User: What surface of the target does this binder cover?

Advisor: The target is bacterial large ribosomal subunit protein bL21. The binder, a 75-residue minibinder, lays its first and third helices across a group of strands and adjoining loops, a largely hydrophobic surface with some polar and charged residues. All structures and effects of edits described here are computed predictions, not measurements.

User: The target sequence is: MYAVVKTGGKQYRVSAGTKIKVEQLPVDVGAEVTLDQVLMIAEDGSVKLGTPLLSGAAVKAKVLSQGRGDKVNIFKMRRRKHYRKSQGHRQNFTELEITGIAG

The starting binder is: GLSPEEAEELFFNHLMTILDYVLRGESRRAKRFTRRTMRELRASPEAQTPLYQNYLEMLAEVLRQIEEAEAAANQ

Structure prediction before any mutation:
Amino acid sequence: MYAVVKTGGKQYRVSAGTKIKVEQLPVDVGAEVTLDQVLMIAEDGSVKLGTPLLSGAAVKAKVLSQGRGDKVNIFKMRRRKHYRKSQGHRQNFTELEITGIAG
Amino acid sequence: GLSPEEAEELFFNHLMTILDYVLRGESRRAKRFTRRTMRELRASPEAQTPLYQNYLEMLAEVLRQIEEAEAAANQ
């Protein structure tokens, strides 16, 4: 069994135990969240397709961490010129572990 | 042939395409793509395997749900 959920403008295929990194959610580490924008649930021989969302469906997840999706090192090692750097710290993500799918 | 994992990824990608048409309200395109996918699966050498028969069953259900949604929208 897996579901497709939408959060932060992106879609994720998930099963219980799946870990995904999504657009930052304002929720503390360790808290449970519910992803209620469920687009599809699939299991053997059956698909429930949202039009556009499956009403009554939900995916539960636990927040594992809050972090930044950095590591795109645009190359700071040589040029060190005069640079102007507005603190761009808005690449944040929330890591979730899916704990269950209901629908 | 495809491994079961490769077949499932391909099938999932087709489902996502159908879902995208549904989300944009393009029911005719969604149905056409679903039927085309079913024809492709039936033409596959693996068509008679339990895995591909499961995919065909799921697509038939998808087609029914698209048709139900169209009927509801036309009221």

Is it true that p.Leu19Glu would leave binding unaffected?

Advisor: No, predicted binding drops sharply. Binder Leu19, in helix 1, rests against target Val4, Leu39 and Leu49, and the variant has no reliable pose. A negative charge probably suits these hydrophobic neighbours poorly.

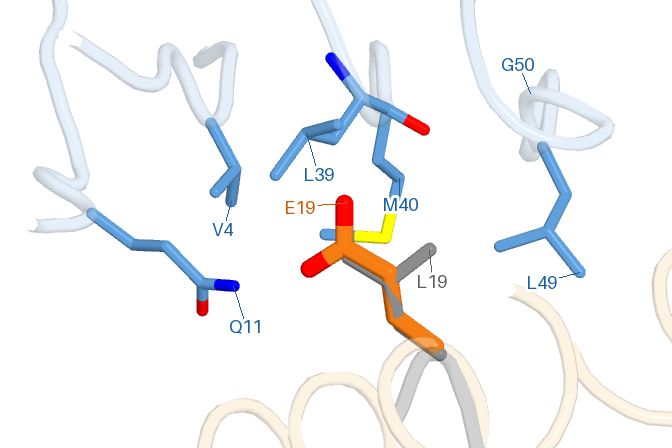
The p.Leu19Glu variant is laid onto the earlier pose, with the old side chain gray, the new one orange, and target residues including Val4, Leu39 and Leu49 blue. In every panel, a dashed line is a polar contact in that particular model; the text follows the consensus of the predictions, so the two can differ.

User: Does p.Gln65Glu render the binder less effective?

Advisor: Yes, it is predicted to be less effective. Binder Gln65, in helix 3, hydrogen-bonds to the backbone of target Val47 and Leu49. Glutamate lacks the amide's hydrogen-bond donor, which may explain why the variant cannot be placed confidently.

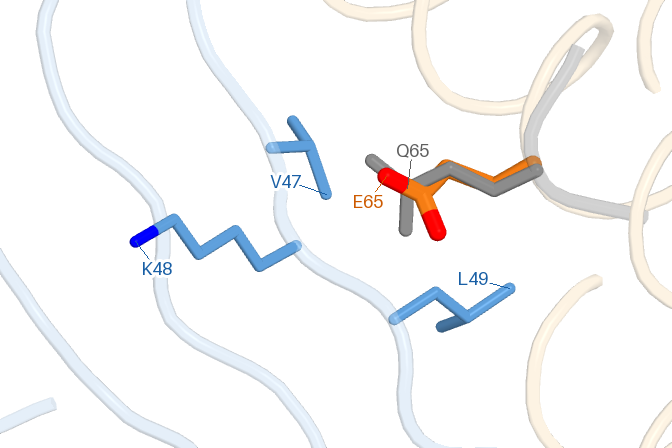
The p.Gln65Glu edit is shown with target Val47, Lys48 and Leu49.

User: Could p.Asn54Phe/p.Glu61Ser cost the binder some grip?

Advisor: No, the modelled grip tightens greatly, and both helix 3 edits enter the best design so far. Binder Asn54 touches target Asp44 and hydrogen-bonds to the Gly45 backbone, whereas phenylalanine only leans on Gly45. Binder position 61 grazes target Val47 before and after. Elsewhere, binder Met16 gains a backbone hydrogen bond to target Gln11. This variant alone cannot show which edit helps.

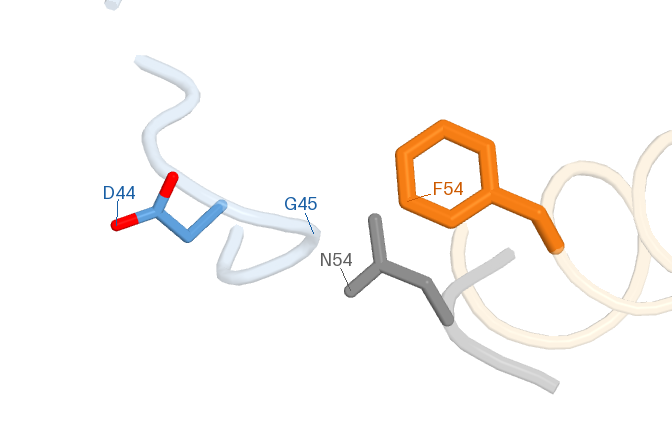
The p.Asn54Phe edit is shown with target Asp44 and Gly45.

User: Would p.Glu8Lys/p.Leu15Ile leave binding unaffected?

Advisor: No, computed binding falls steeply, leaving no dependable pose. In helix 1, binder Glu8 forms a salt bridge with target Arg13, and binder Leu15 meets target Met40. Charge repulsion, a poor fit of the beta-branched isoleucine, or both could be responsible.

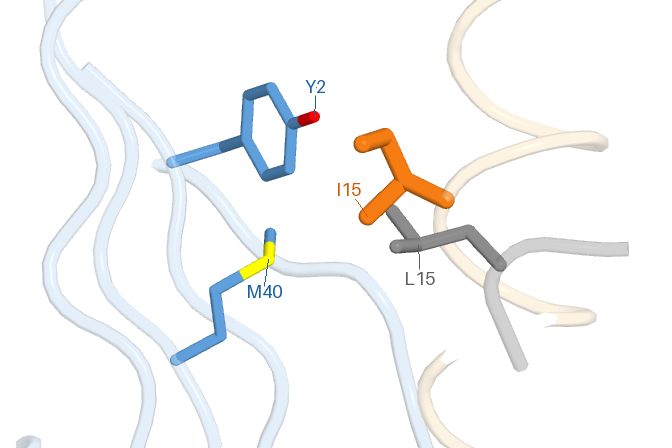
The p.Leu15Ile edit is shown with target Tyr2 and Met40.

User: Does p.Val22Met/p.Ile66Trp make the binder less effective?

Advisor: Yes, far less effective in the prediction, and its placement becomes uncertain. Binder Val22 skims the target loop from Gly50 to Pro52, while binder Ile66 sits against target Leu49. Both replacements are larger, so either might crowd this end of the interface.

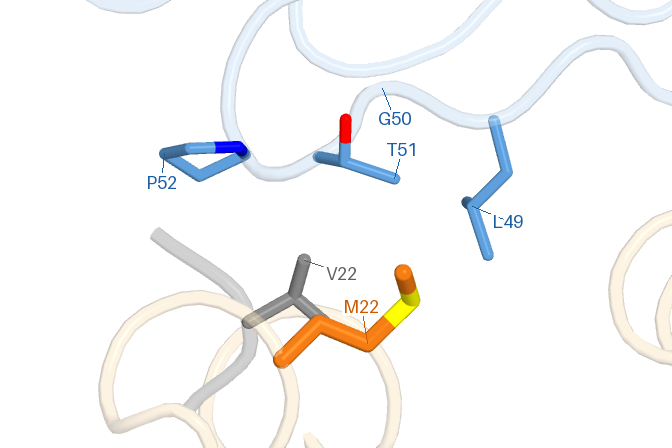
The p.Val22Met edit is shown with target Leu49, Gly50, Thr51 and Pro52.

User: Could p.Asp20Gly/p.Glu57Arg loosen the grip?

Advisor: Yes, the predicted grip loosens greatly, and no trustworthy pose emerges. Contacts explain little: binder Asp20 only brushes target Lys6 and Gln11, and binder Glu57 has no consistent partner. Glycine may destabilize helix 1, though the charge reversal could also matter.

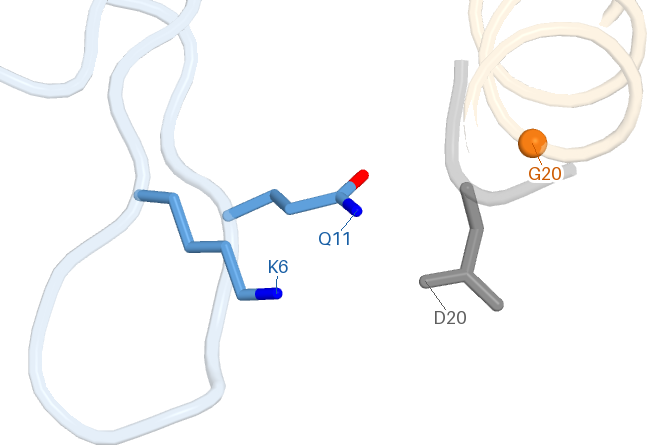
The p.Asp20Gly edit is shown with target Lys6 and Gln11.

User: Is it true that p.Phe12Val would leave binding unchanged?

Advisor: No, binding is expected to drop heavily. Binder Phe12, in helix 1, lies against target Tyr2 and Arg13, and the variant cannot be placed reliably. Valine probably lacks the reach and flat face that suit those side chains.

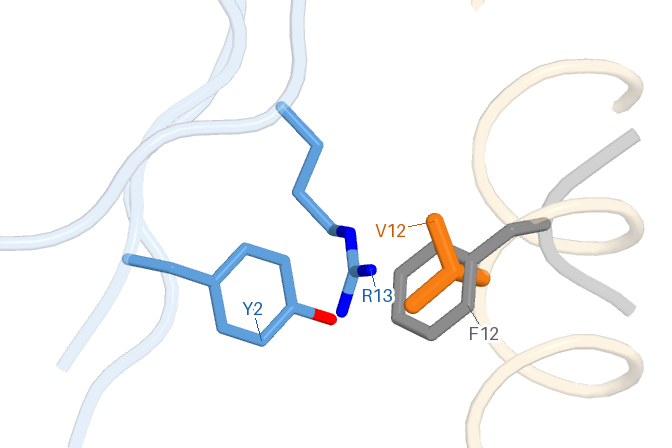
The p.Phe12Val edit is shown with target Tyr2 and Arg13.

User: Does p.Phe54Asn render the binder less effective?

Advisor: No, it is predicted to be more effective and becomes the best design so far. Binder Asn54 recovers its contact with target Asp44 and its hydrogen bond to the Gly45 backbone, suggesting that this loop prefers a polar partner. Binder Glu9 also regains a salt bridge with target Arg13. Only p.Glu61Ser now differs from the start, so serine accounts for the earlier gain.

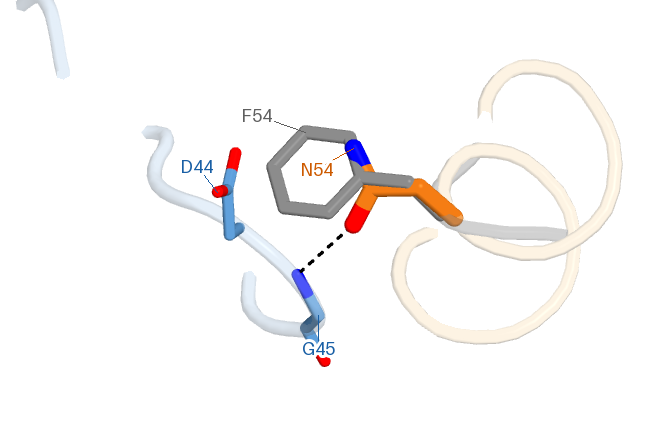
The p.Phe54Asn edit is shown with target Asp44 and Gly45, the old binder laid onto the new pose.

User: Could p.Leu19His cost the binder some grip?

Advisor: No, the computed grip tightens, making this the best design so far. In the preceding design, binder Leu19 only grazes target Leu39, Leu49 and Gly50. Histidine settles against target Leu39, Met40 and Leu49 and hydrogen-bonds to the Gly50 backbone. Its ring seems to combine packing with a polar anchor, although binder Met16 loses its packing against target Val4.

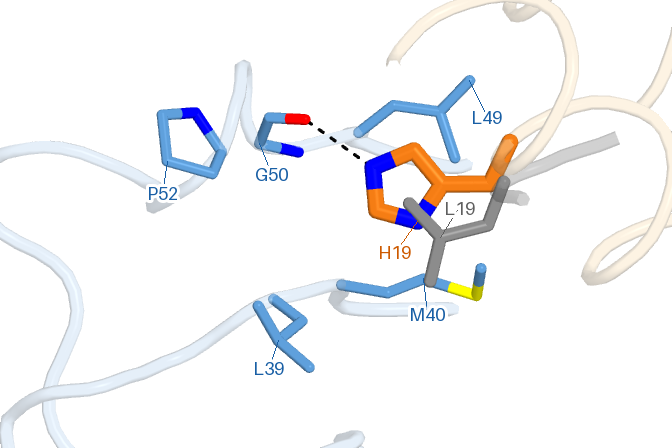
The p.Leu19His edit is shown with target Leu39, Met40, Leu49 and Gly50.

User: Would p.Phe12Lys/p.Leu23Ile leave binding unaffected?

Advisor: No, predicted binding falls sharply. Binder Lys12 still reaches target Tyr2 and Arg13 but loses Val4, while binder Ile23 keeps leucine's contact with target Pro52. New hydrogen bonds elsewhere do not compensate. A positive charge beside target Arg13 is a plausible cause, but neither edit is tested alone.

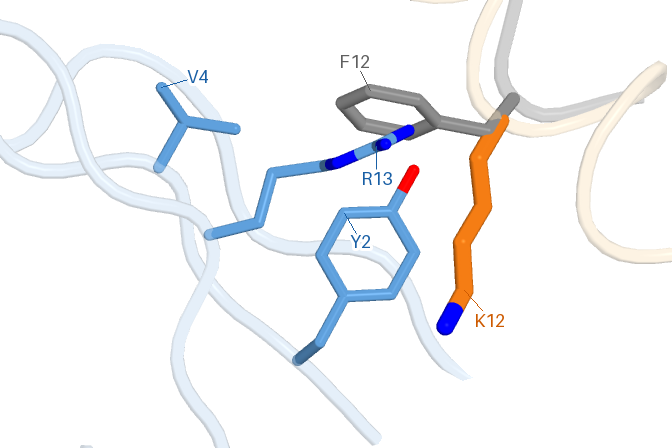
The p.Phe12Lys edit is shown with target Tyr2, Val4 and Arg13.

User: Does p.Leu23Met make the binder less effective?

Advisor: No, it is about equally effective in the prediction, and the edit is not kept. Both side chains reach from helix 1 to target Pro52, which seems to accept either hydrophobic partner. Added packing of binder Met16 against target Val4 and Met40 brings no clear benefit.

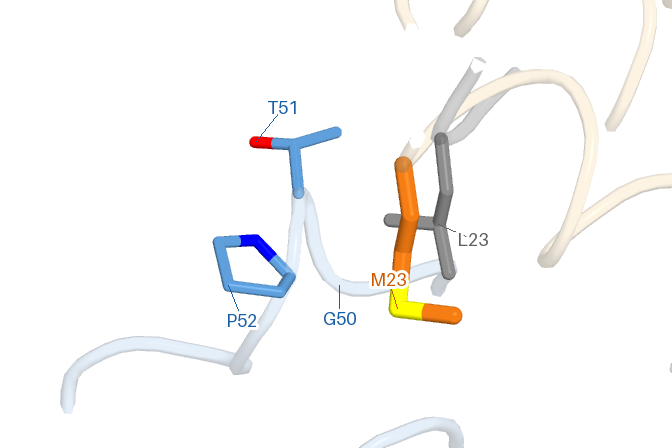
The p.Leu23Met edit is shown with target Gly50, Thr51 and Pro52.

User: Could p.His19Glu weaken the grip?

Advisor: Yes, the modelled grip weakens greatly. Glutamate keeps contact with target Leu49 but loses histidine's packing against Leu39 and Met40 and its bond to Gly50. As with the earlier glutamate here, the likely problem is a carboxylate among hydrophobic side chains.

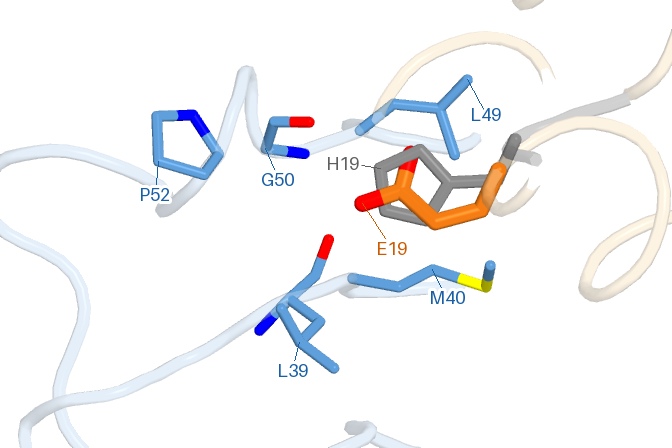
The p.His19Glu edit is shown with target Leu39, Met40, Leu49 and Gly50.

User: Is it true that p.Phe12Trp would leave binding unaffected?

Advisor: No, computed binding drops. Tryptophan retains target Tyr2, Val4 and Arg13 and adds Met40 and Ala42, while binder Met58 loses its contact with target Ala42. The larger ring touches more of the target but may disturb the seating of helix 3.

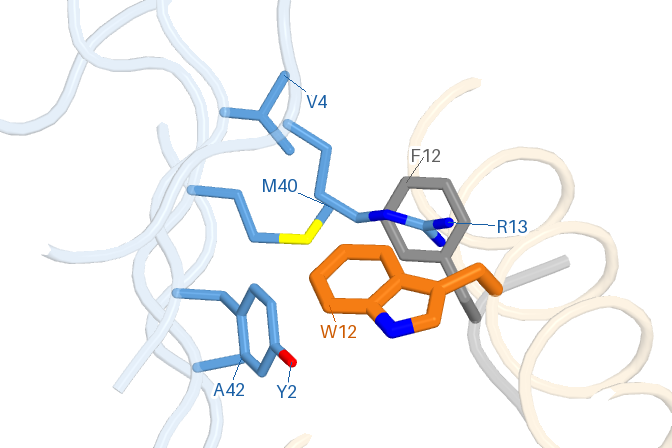
The p.Phe12Trp edit is shown with target Tyr2, Val4, Arg13, Met40 and Ala42.

User: Does p.Glu8Tyr/p.Leu15Lys render the binder less effective?

Advisor: Yes, it is predicted to be far less effective, with no reliable pose. Binder Glu8 now only brushes target Tyr2, whereas binder Leu15 nestles against target Met40 and Val47. Putting a charge into that hydrophobic contact is the likelier problem, though tyrosine may contribute.

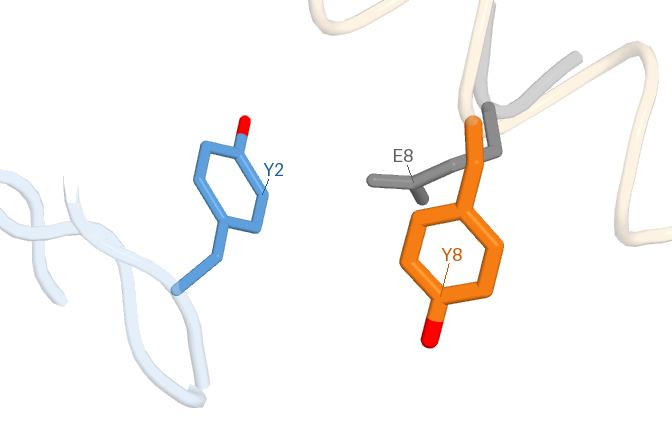
The p.Glu8Tyr edit is shown with target Tyr2, the variant laid onto the earlier pose.

User: Could p.Glu9Tyr cost the binder some grip?

Advisor: No, the expected grip stays about as before, and the edit is not carried forward. Binder Glu9, in helix 1, pairs with target Arg13, while tyrosine finds no lasting contact. That salt bridge appears dispensable, perhaps because water competes for both charges.

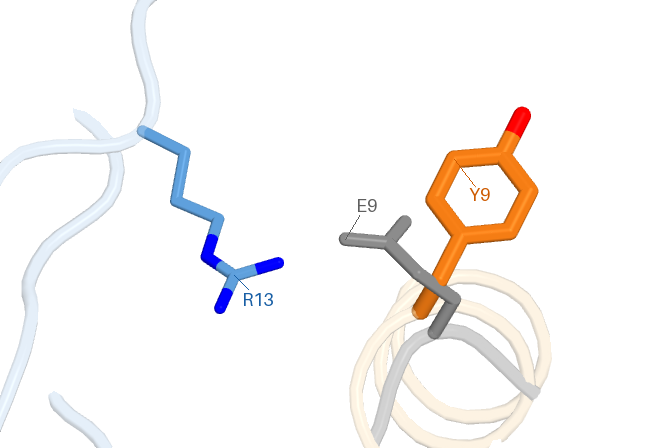
The p.Glu9Tyr edit is shown with target Arg13.

User: Would p.Met16Tyr/p.Ser61Ala leave binding unchanged?

Advisor: No, predicted binding drops. Binder Tyr16 presses against target Val4 and Met40, which methionine only skims. Alanine, however, loses the hydrogen bond from binder Ser61 to the target Val47 backbone, and binder Gln65 loses its bond there too. Those losses may outweigh the added packing, but the two edits cannot be separated.

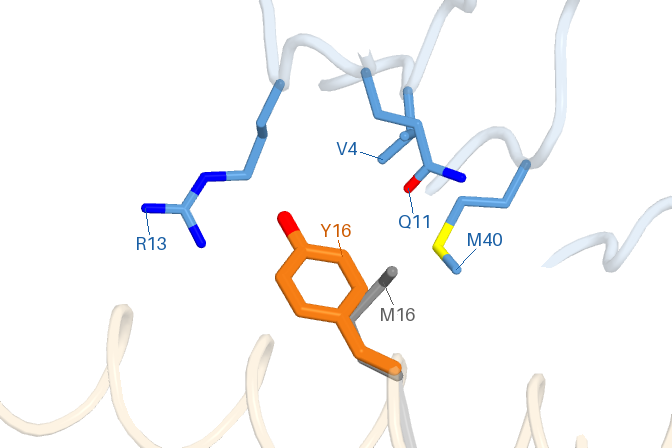
The p.Met16Tyr edit is shown with target Val4, Gln11, Arg13 and Met40.

User: Which design is best overall?

Advisor: The design carrying p.Leu19His/p.Glu61Ser has a confidently modelled interface and is predicted to bind far better than the start. Its sequence is: GLSPEEAEELFFNHLMTIHDYVLRGESRRAKRFTRRTMRELRASPEAQTPLYQNYLEMLASVLRQIEEAEAAANQ

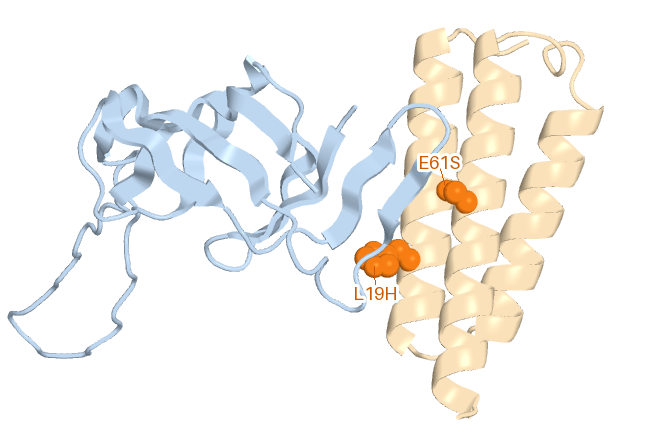
The whole complex shows the target in pale blue and the binder in pale orange, with the side chains changed by p.Leu19His/p.Glu61Ser as orange spheres.

User: What does this target want from a binder?

Advisor: The predictions favor hydrophobic packing together with hydrogen bonds to the target's backbone. On binder helix 1, they favor Phe12 against target Tyr2, Val4 and Arg13, and His19 against target Leu39, Met40 and Leu49, bonded to Gly50. Leucine probably suits binder position 15, while position 23 accepts leucine or methionine.

On binder helix 3, they favor neutral polar side chains: Asn54, Ser61 and Gln65 bond to the target backbone along Gly45, Val47 and Leu49. Binder Met58 and Val62 cover target Val47, though no variant tests them.

They disfavor glutamate at binder positions 19, 61 and 65, phenylalanine at 54, and valine or tryptophan at 12. Paired edits also cast doubt on lysine at 12 or 15, glycine at 20, and extra bulk at 22 or 66.